# Designing a minibinder for a DUF6883 protein surface

The site on this bacterial DUF6883 domain-containing protein mixes exposed hydrophobic side chains with charges of both signs. A binder has to cover the former without stranding the latter away from water or a partner. All structures and binding effects described here come from computation, not experiment.

Target: MRLPNGENAIVDIRKLTEYCLNFDDLRGRHKARVFASALGITVANAAEFREQLLHVAATTESAVVGESDAFGQRYVIDFSWTTAEGTAPIRSTWIVLTDEENPRLTSCYVLKRRQDA

Starting 93-residue binder: NNHSLEELEKAIKKFFLEYLSEKFFKIFIKAFKKLKEASGQEFKTKKELQKFSVKVSKSNERLLNLFAFGDNGPKIFSKFIDKLAKELGLSSQ

Folding the sequences together gives this model.
Amino acid sequence: MRLPNGENAIVDIRKLTEYCLNFDDLRGRHKARVFASALGITVANAAEFREQLLHVAATTESAVVGESDAFGQRYVIDFSWTTAEGTAPIRSTWIVLTDEENPRLTSCYVLKRRQDA
Amino acid sequence: NNHSLEELEKAIKKFFLEYLSEKFFKIFIKAFKKLKEASGQEFKTKKELQKFSVKVSKSNERLLNLFAFGDNGPKIFSKFIDKLAKELGLSSQ
């Protein structure tokens, strides 16, 4: 399916620089290391990665409806990304908060081969 | 019928100190008090408490990251609402 209002999706750059791509963050540092090794994505090119996430959100036809909870409706978009360093599948997770219309990125990480199924 | 702010704060503090932290309690209770004062919100049902607590969480990015965006956040939030509603004797609607 399409991500609802995906053309108006929100990606806070701090979600990338302070968490998903942050080598010093205890919760995210393993994600950050995989992004760097598999794709060459680091905080140094976070702005380019943010634009790709926005493009994926706006154009995907393969969004999967996730759980709904008190905060809103969740979605998953898996996509393949190719850089000079390689090609890897990325999982991005999104939420449309209650009383809001536009999806927000909640997390992203590189899928491992066993997790690609 | 209605719960005093002191009763609400005591119940909220109990949950945060047991399951989270005093730091997050102080952030949450400050936002909770501000929004309750501004709206005059009262709580008769678990659903009313939940809806208001979502509004509190959306007012502060650290609370939103805690309860909405973390892997276990929504589960911890659900437990918070269940335990608080039970302690305050709210209907399970």

The binder meets the target mainly through helices 3, 4 and 5. Each step mutates the working design, the best so far, and is judged against it. Mutations always refer to the binder.

## 1. F69→M/F77→I

Scoring of F69→M/F77→I against the target places its predicted binding below the working design. On helix 4, methionine keeps the phenylalanine's contacts with target K15 and T106. On helix 5, I77 still touches target F71 but no longer A70. Binder D71 gains a salt bridge to target K31, which may not make up for losing two broad aromatic faces.

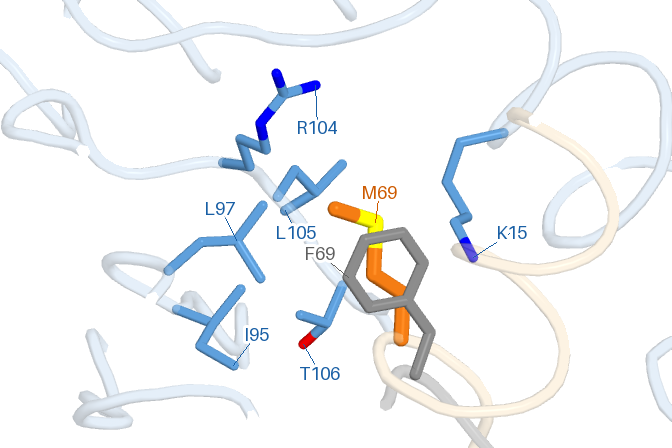
F69→M near target K15, I95 and T106, with the old side chain gray, the new one orange and target residues blue. Here and below, any dashes link polar atoms that lie close in one sampled model; the description keeps to bonds found in a majority of the models.

## 2. V54→N/F69→I/F77→L

Here V54→N/F69→I/F77→L is examined. Predicted binding falls sharply, and no reliable pose emerges. V54 on helix 3 and F77 both lay against target A70 and F71, while F69 met target K15 and T106. Putting a polar amide on a hydrophobic patch while removing two rings plausibly costs too much packing.

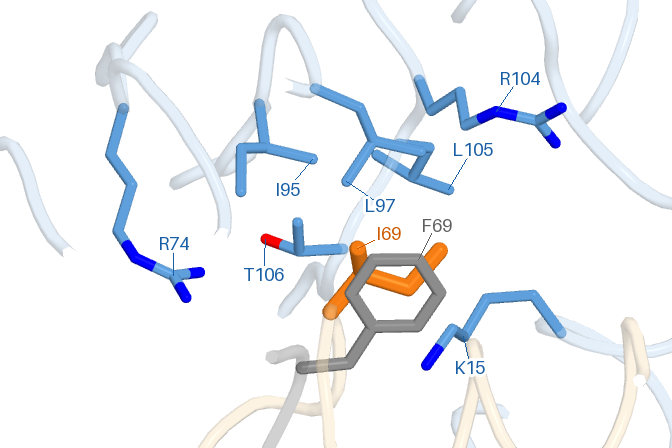
F69→I beside target K15, I95 and T106.

## 3. V54→F/A68→S/F69→L

V54→F/A68→S/F69→L, compared with the working design, is predicted to reduce affinity greatly, leaving the complex uncertain. Binder A68, on helix 4, had rested on target F71 and hydrogen-bonded through its backbone to target R74. Serine adds polarity at that close approach, F54 adds bulk and L69 removes a ring; any of these could be responsible.

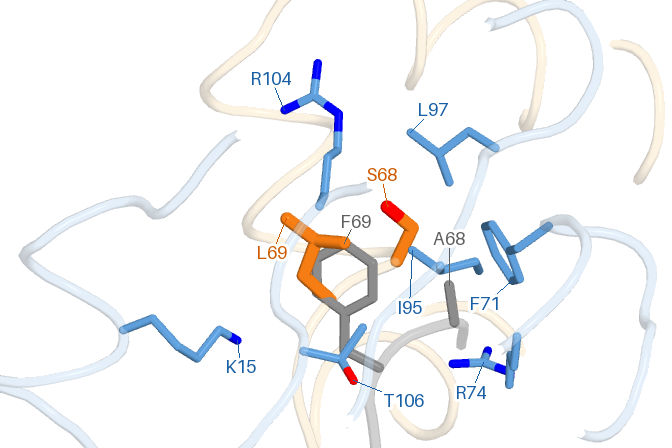
F69→L and A68→S among target K15, F71, R74 and T106.

## 4. Q50→M/F67→K

The model says Q50→M/F67→K severely weakens the interface, and it cannot place the binder with confidence. Q50 on helix 3 had touched target A70, and F67 on helix 4 had met target F71. Exchanging ring-to-ring packing for a charged lysine seems the likelier cause, though neither mutation is tested alone.

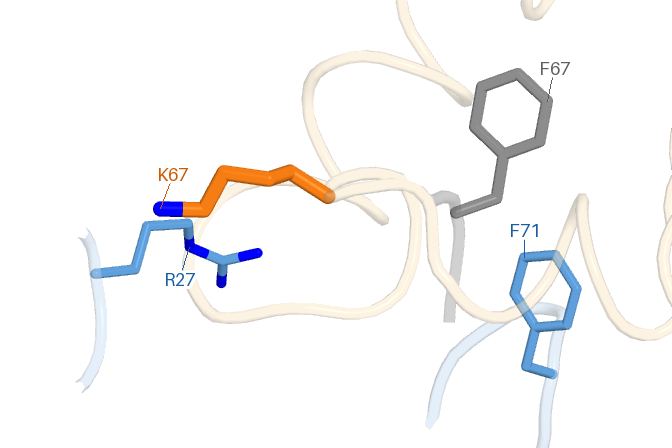
F67→K near target R27 and F71, with the variant laid onto the earlier design's pose.

## 5. V54→I/L64→V

V54→I/L64→V lands far below the working design in predicted binding, with no trustworthy pose. V54 had fitted against target A70 and F71, and L64 on helix 4 had spanned target F71 and L97. Both replacements remain hydrophobic, which suggests that length and branching matter here too.

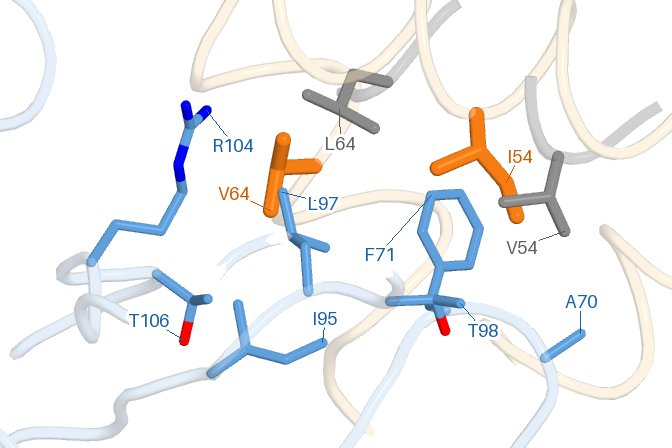
V54→I and L64→V around target A70, F71 and L97.

## 6. F24→E/N65→Q

Next comes F24→E/N65→Q, which enhances predicted binding. F24 on helix 2 had no stable partner, whereas glutamate forms a salt bridge with target R27. On helix 4, the longer Q65 keeps the hydrogen bond to target K15 and also reaches target Y19. Binder D71 pairs with target K31. These gains apparently outweigh the loss of binder L64's contact with target F71 and binder F77's with target A70. This becomes the working design.

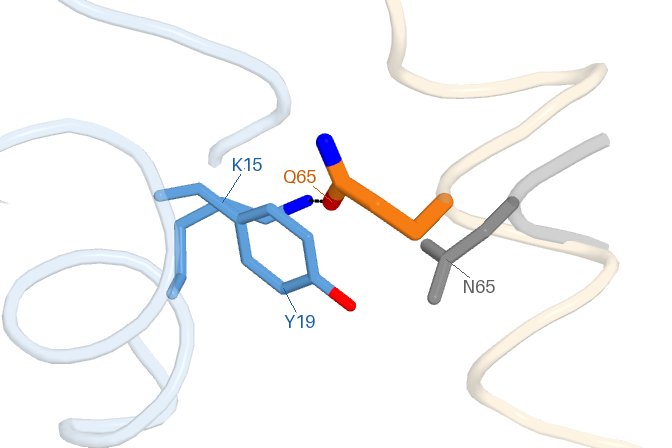
N65→Q beside target K15 and Y19.

## 7. L64→I/Q65→N/L66→R

Relative to the working design, L64→I/Q65→N/L66→R is expected to lower affinity. Residue 64 shifts from target L97 to F71. The shorter N65 only grazes target K15, giving up the hydrogen bond and the packing on target Y19. R66 loses leucine's faint contact with target R27, perhaps through charge repulsion. Helix 4 seems to lose reach overall.

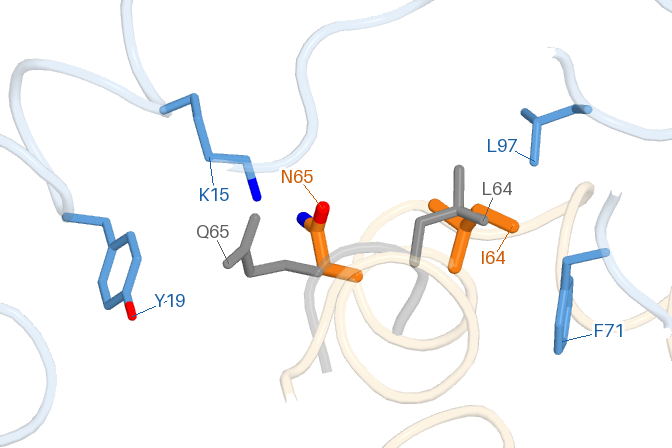
L64→I and Q65→N with target K15, Y19, F71 and L97.

## 8. E61→R/A68→E/D71→I

In the model, E61→R/A68→E/D71→I weakens the interface. On helix 4, R61 escapes repulsion from target D12 and pairs with target E18, but lies against the like-charged target R14. E68 trades packing on target F71 for T106 and a salt bridge to target K15, while binder Q65 loses its own bond to that lysine. The loop residue I71 gives up target K31, and binder E24 parts from target R27. The new charge pairs appear to come at the expense of existing ones.

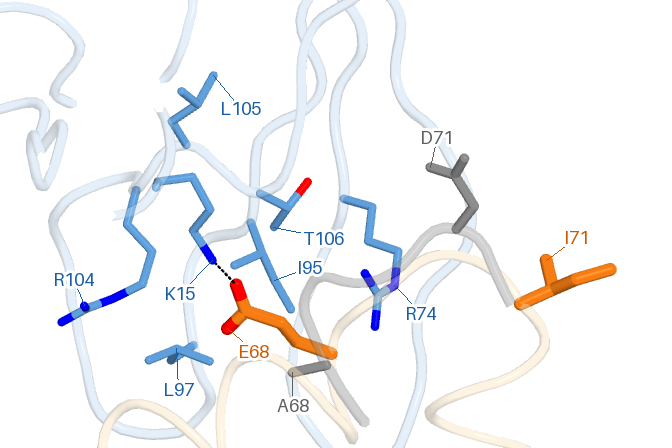
A68→E and D71→I, shown with target K15, R74 and T106.

## 9. E24→Y/L64→F

Scoring puts E24→Y/L64→F far beneath the working design for predicted binding. Tyrosine loses the salt bridge to target R27. F64 touches both target F71 and L97, but binder K58 loses its hydrogen bond to the target T98 backbone, and binder F69 and D71 lose target I95 and K31. Despite some new contacts elsewhere, the larger ring may push neighbouring residues out of position.

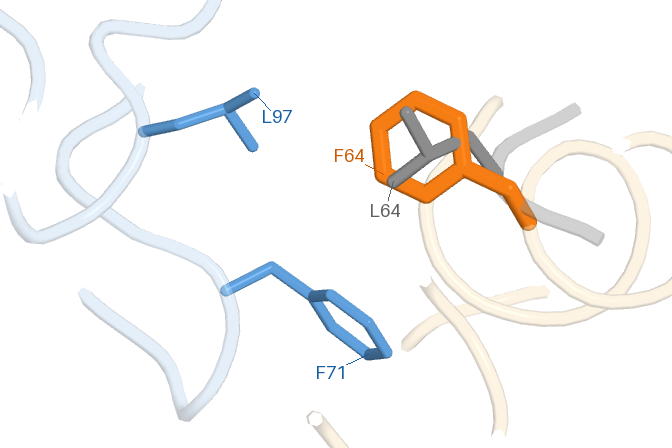
L64→F next to target F71 and L97.

## 10. Y19→L/A68→Q

With Y19→L/A68→Q, computed binding is greatly diminished. The binder's own Y19, on helix 1, had a backbone hydrogen bond to target R27, which disappears with leucine. Q68 touches target F71 and I95 but loses the backbone bond to target R74. Binder F69 moves from target I95 and T106 toward R27, suggesting that a larger residue 68 displaces the end of helix 4.

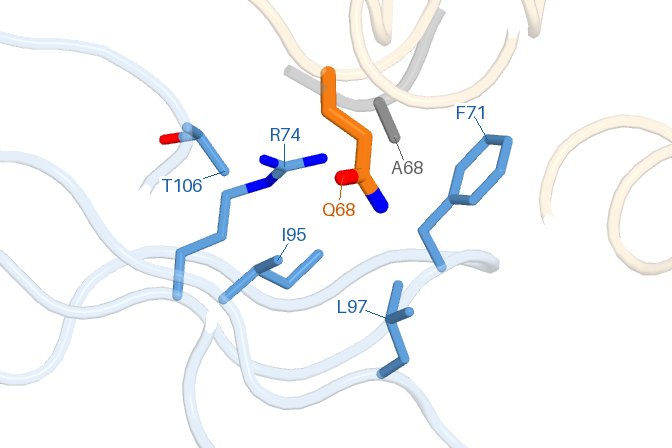
A68→Q among target F71, R74 and I95.

## 11. S57→V/F69→Y/D71→S

S57→V/F69→Y/D71→S is predicted to raise affinity over the working design. On helix 3, valine offers target F71 a more hydrophobic surface than serine did, and neighbouring binder K58 gains packing on target L97 and E100. Y69 keeps a ring on target T106 but leaves I95, while S71 drops the salt bridge to target K31. Better packing along helix 3 may explain the gain, although no mutation is isolated. All three carry forward.

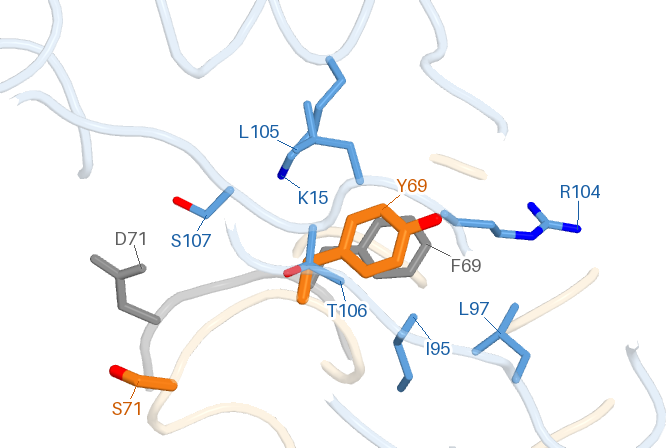
F69→Y and D71→S, shown with target K15, I95 and T106.

## 12. E24→Q/A68→D/P74→D

The model says E24→Q/A68→D/P74→D weakens the interface drastically, and no dependable pose remains. Q24 removes the charge that paired with target R27. D68 puts a carboxylate where alanine touched target F71. Binder P74, on helix 5, had rested against target D69, so aspartate there could bring two negative charges together.

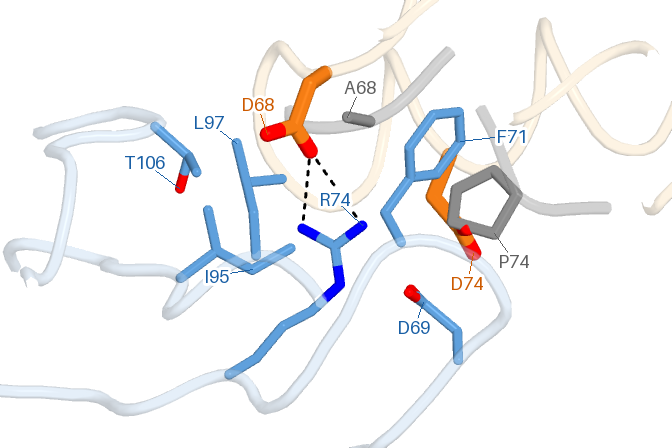
A68→D and P74→D near target D69, F71 and R74.

## 13. R62→W/Q65→A/F77→M

Predicted binding places R62→W/Q65→A/F77→M a long way below the working design. On helix 4, tryptophan loses arginine's light touch on target Y19, and alanine loses both the hydrogen bond to target K15 and the packing on target Y19. M77 still meets target F71. The clearest structural loss, and a likely cause, is that positions 62 and 65 no longer engage the target.

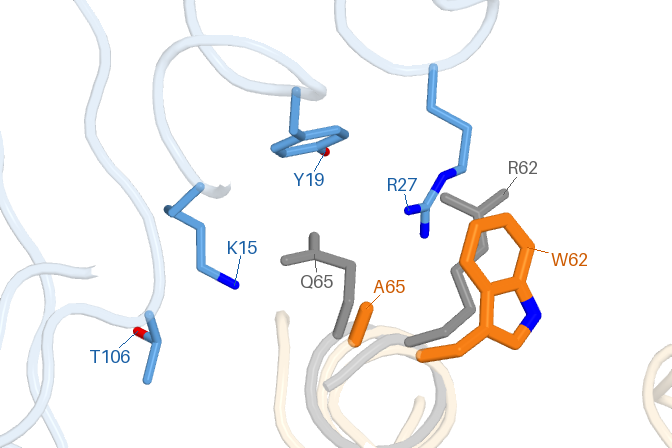
Q65→A and R62→W near target K15, Y19 and R27.

## 14. E61→Y/Q65→E

Here the mutations are E61→Y/Q65→E, and modelled binding is enhanced. Tyrosine removes the repulsion with target D12, packs against target D12 and R14, and hydrogen-bonds to the target K15 backbone. E65 has glutamine's reach, so it stays on target Y19 while turning the hydrogen bond with target K15 into a salt bridge. Both changes seem to suit the local charges, and both enter the working design.

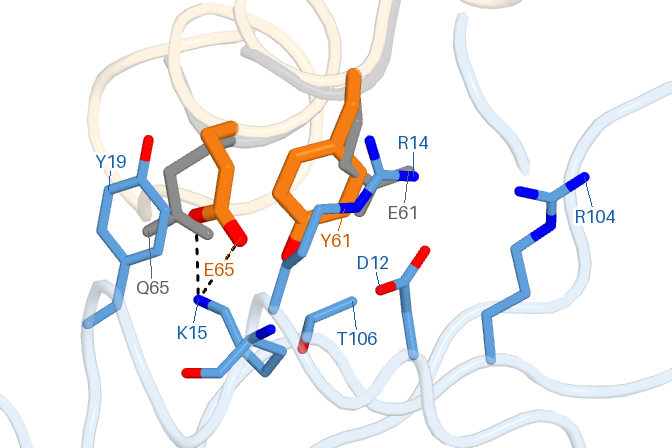
E61→Y and Q65→E with target D12, R14, K15 and Y19.

## 15. Y61→N/E65→L

Against the working design, Y61→N/E65→L is predicted to cut affinity steeply. The short N61 only brushes target D12, and L65 has no charge to offer target K15, which it scarcely reaches. Binder R62 also loses a hydrogen bond to target Y19. Renewed packing of binder F77 on target A70 apparently cannot replace this polar network.

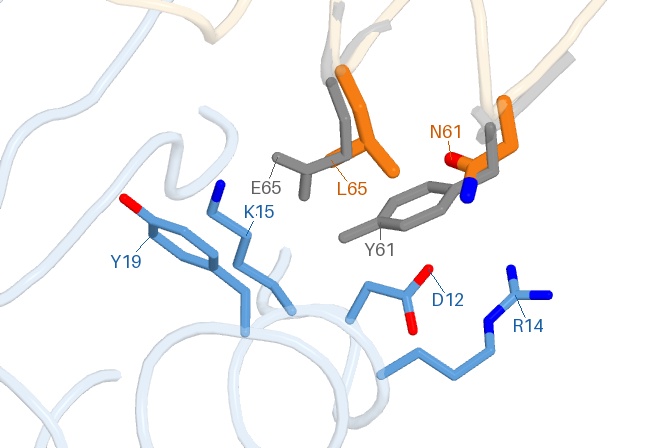
Y61→N and E65→L with target D12, R14, K15 and Y19.

## 16. V57→L/A68→E

By the model's account, V57→L/A68→E greatly weakens the interface, leaving the binder's placement unresolved. Both original residues sat against target F71, and both replacements are larger. Crowding is plausible, as is the cost of burying a charge at 68, but without a pose the cause stays uncertain.

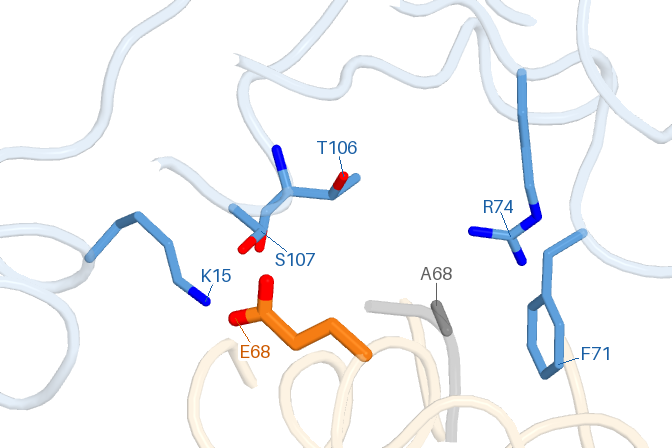
A68→E near target K15, F71 and R74, with the variant laid onto the earlier design's pose.

## What the target wants

The best design comes from step 14 and differs from the start by F24→E/S57→V/E61→Y/N65→E/F69→Y/D71→S. Its predicted binding is far better, and its interface is modelled with confidence.

Final binder: NNHSLEELEKAIKKFFLEYLSEKEFKIFIKAFKKLKEASGQEFKTKKELQKFSVKVVKSNYRLLELFAYGSNGPKIFSKFIDKLAKELGLSSQ

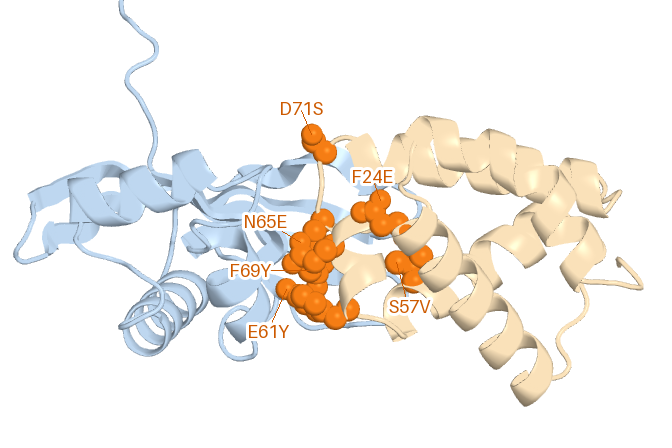
The whole final complex, with the target pale blue, the binder pale orange and side chains that differ from the start as orange spheres.

The predictions favor a closely fitted hydrophobic cradle for target F71, built from binder V54, V57, F67, A68, P74 and F77. Binder Q50 covers target A70, and L64 covers target L97. Binder K58 ties down the adjoining target loop through the T98 backbone and a salt bridge to E100. Position 68 appears to need a tiny nonpolar side chain, with its backbone close to target R74, and position 69 an aromatic ring over target T106.

On the polar side, they favor tyrosine at binder 61 against target D12 and R14, and arginine at 62 bonded to target Y19. Position 65 suits a long polar side chain, preferably glutamate, that reaches both target K15 and Y19. The case for binder E24 is less certain, since its salt bridge to target R27 is not among the final contacts.

The predictions argue against replacing binder A68, resizing V54 or L64, removing the rings at 67, 69 or 77, or putting short or nonpolar residues at 65. Acidic residues beside target D12 or D69 also look unfavorable. Every step combines mutations, so these preferences for individual positions remain inferences.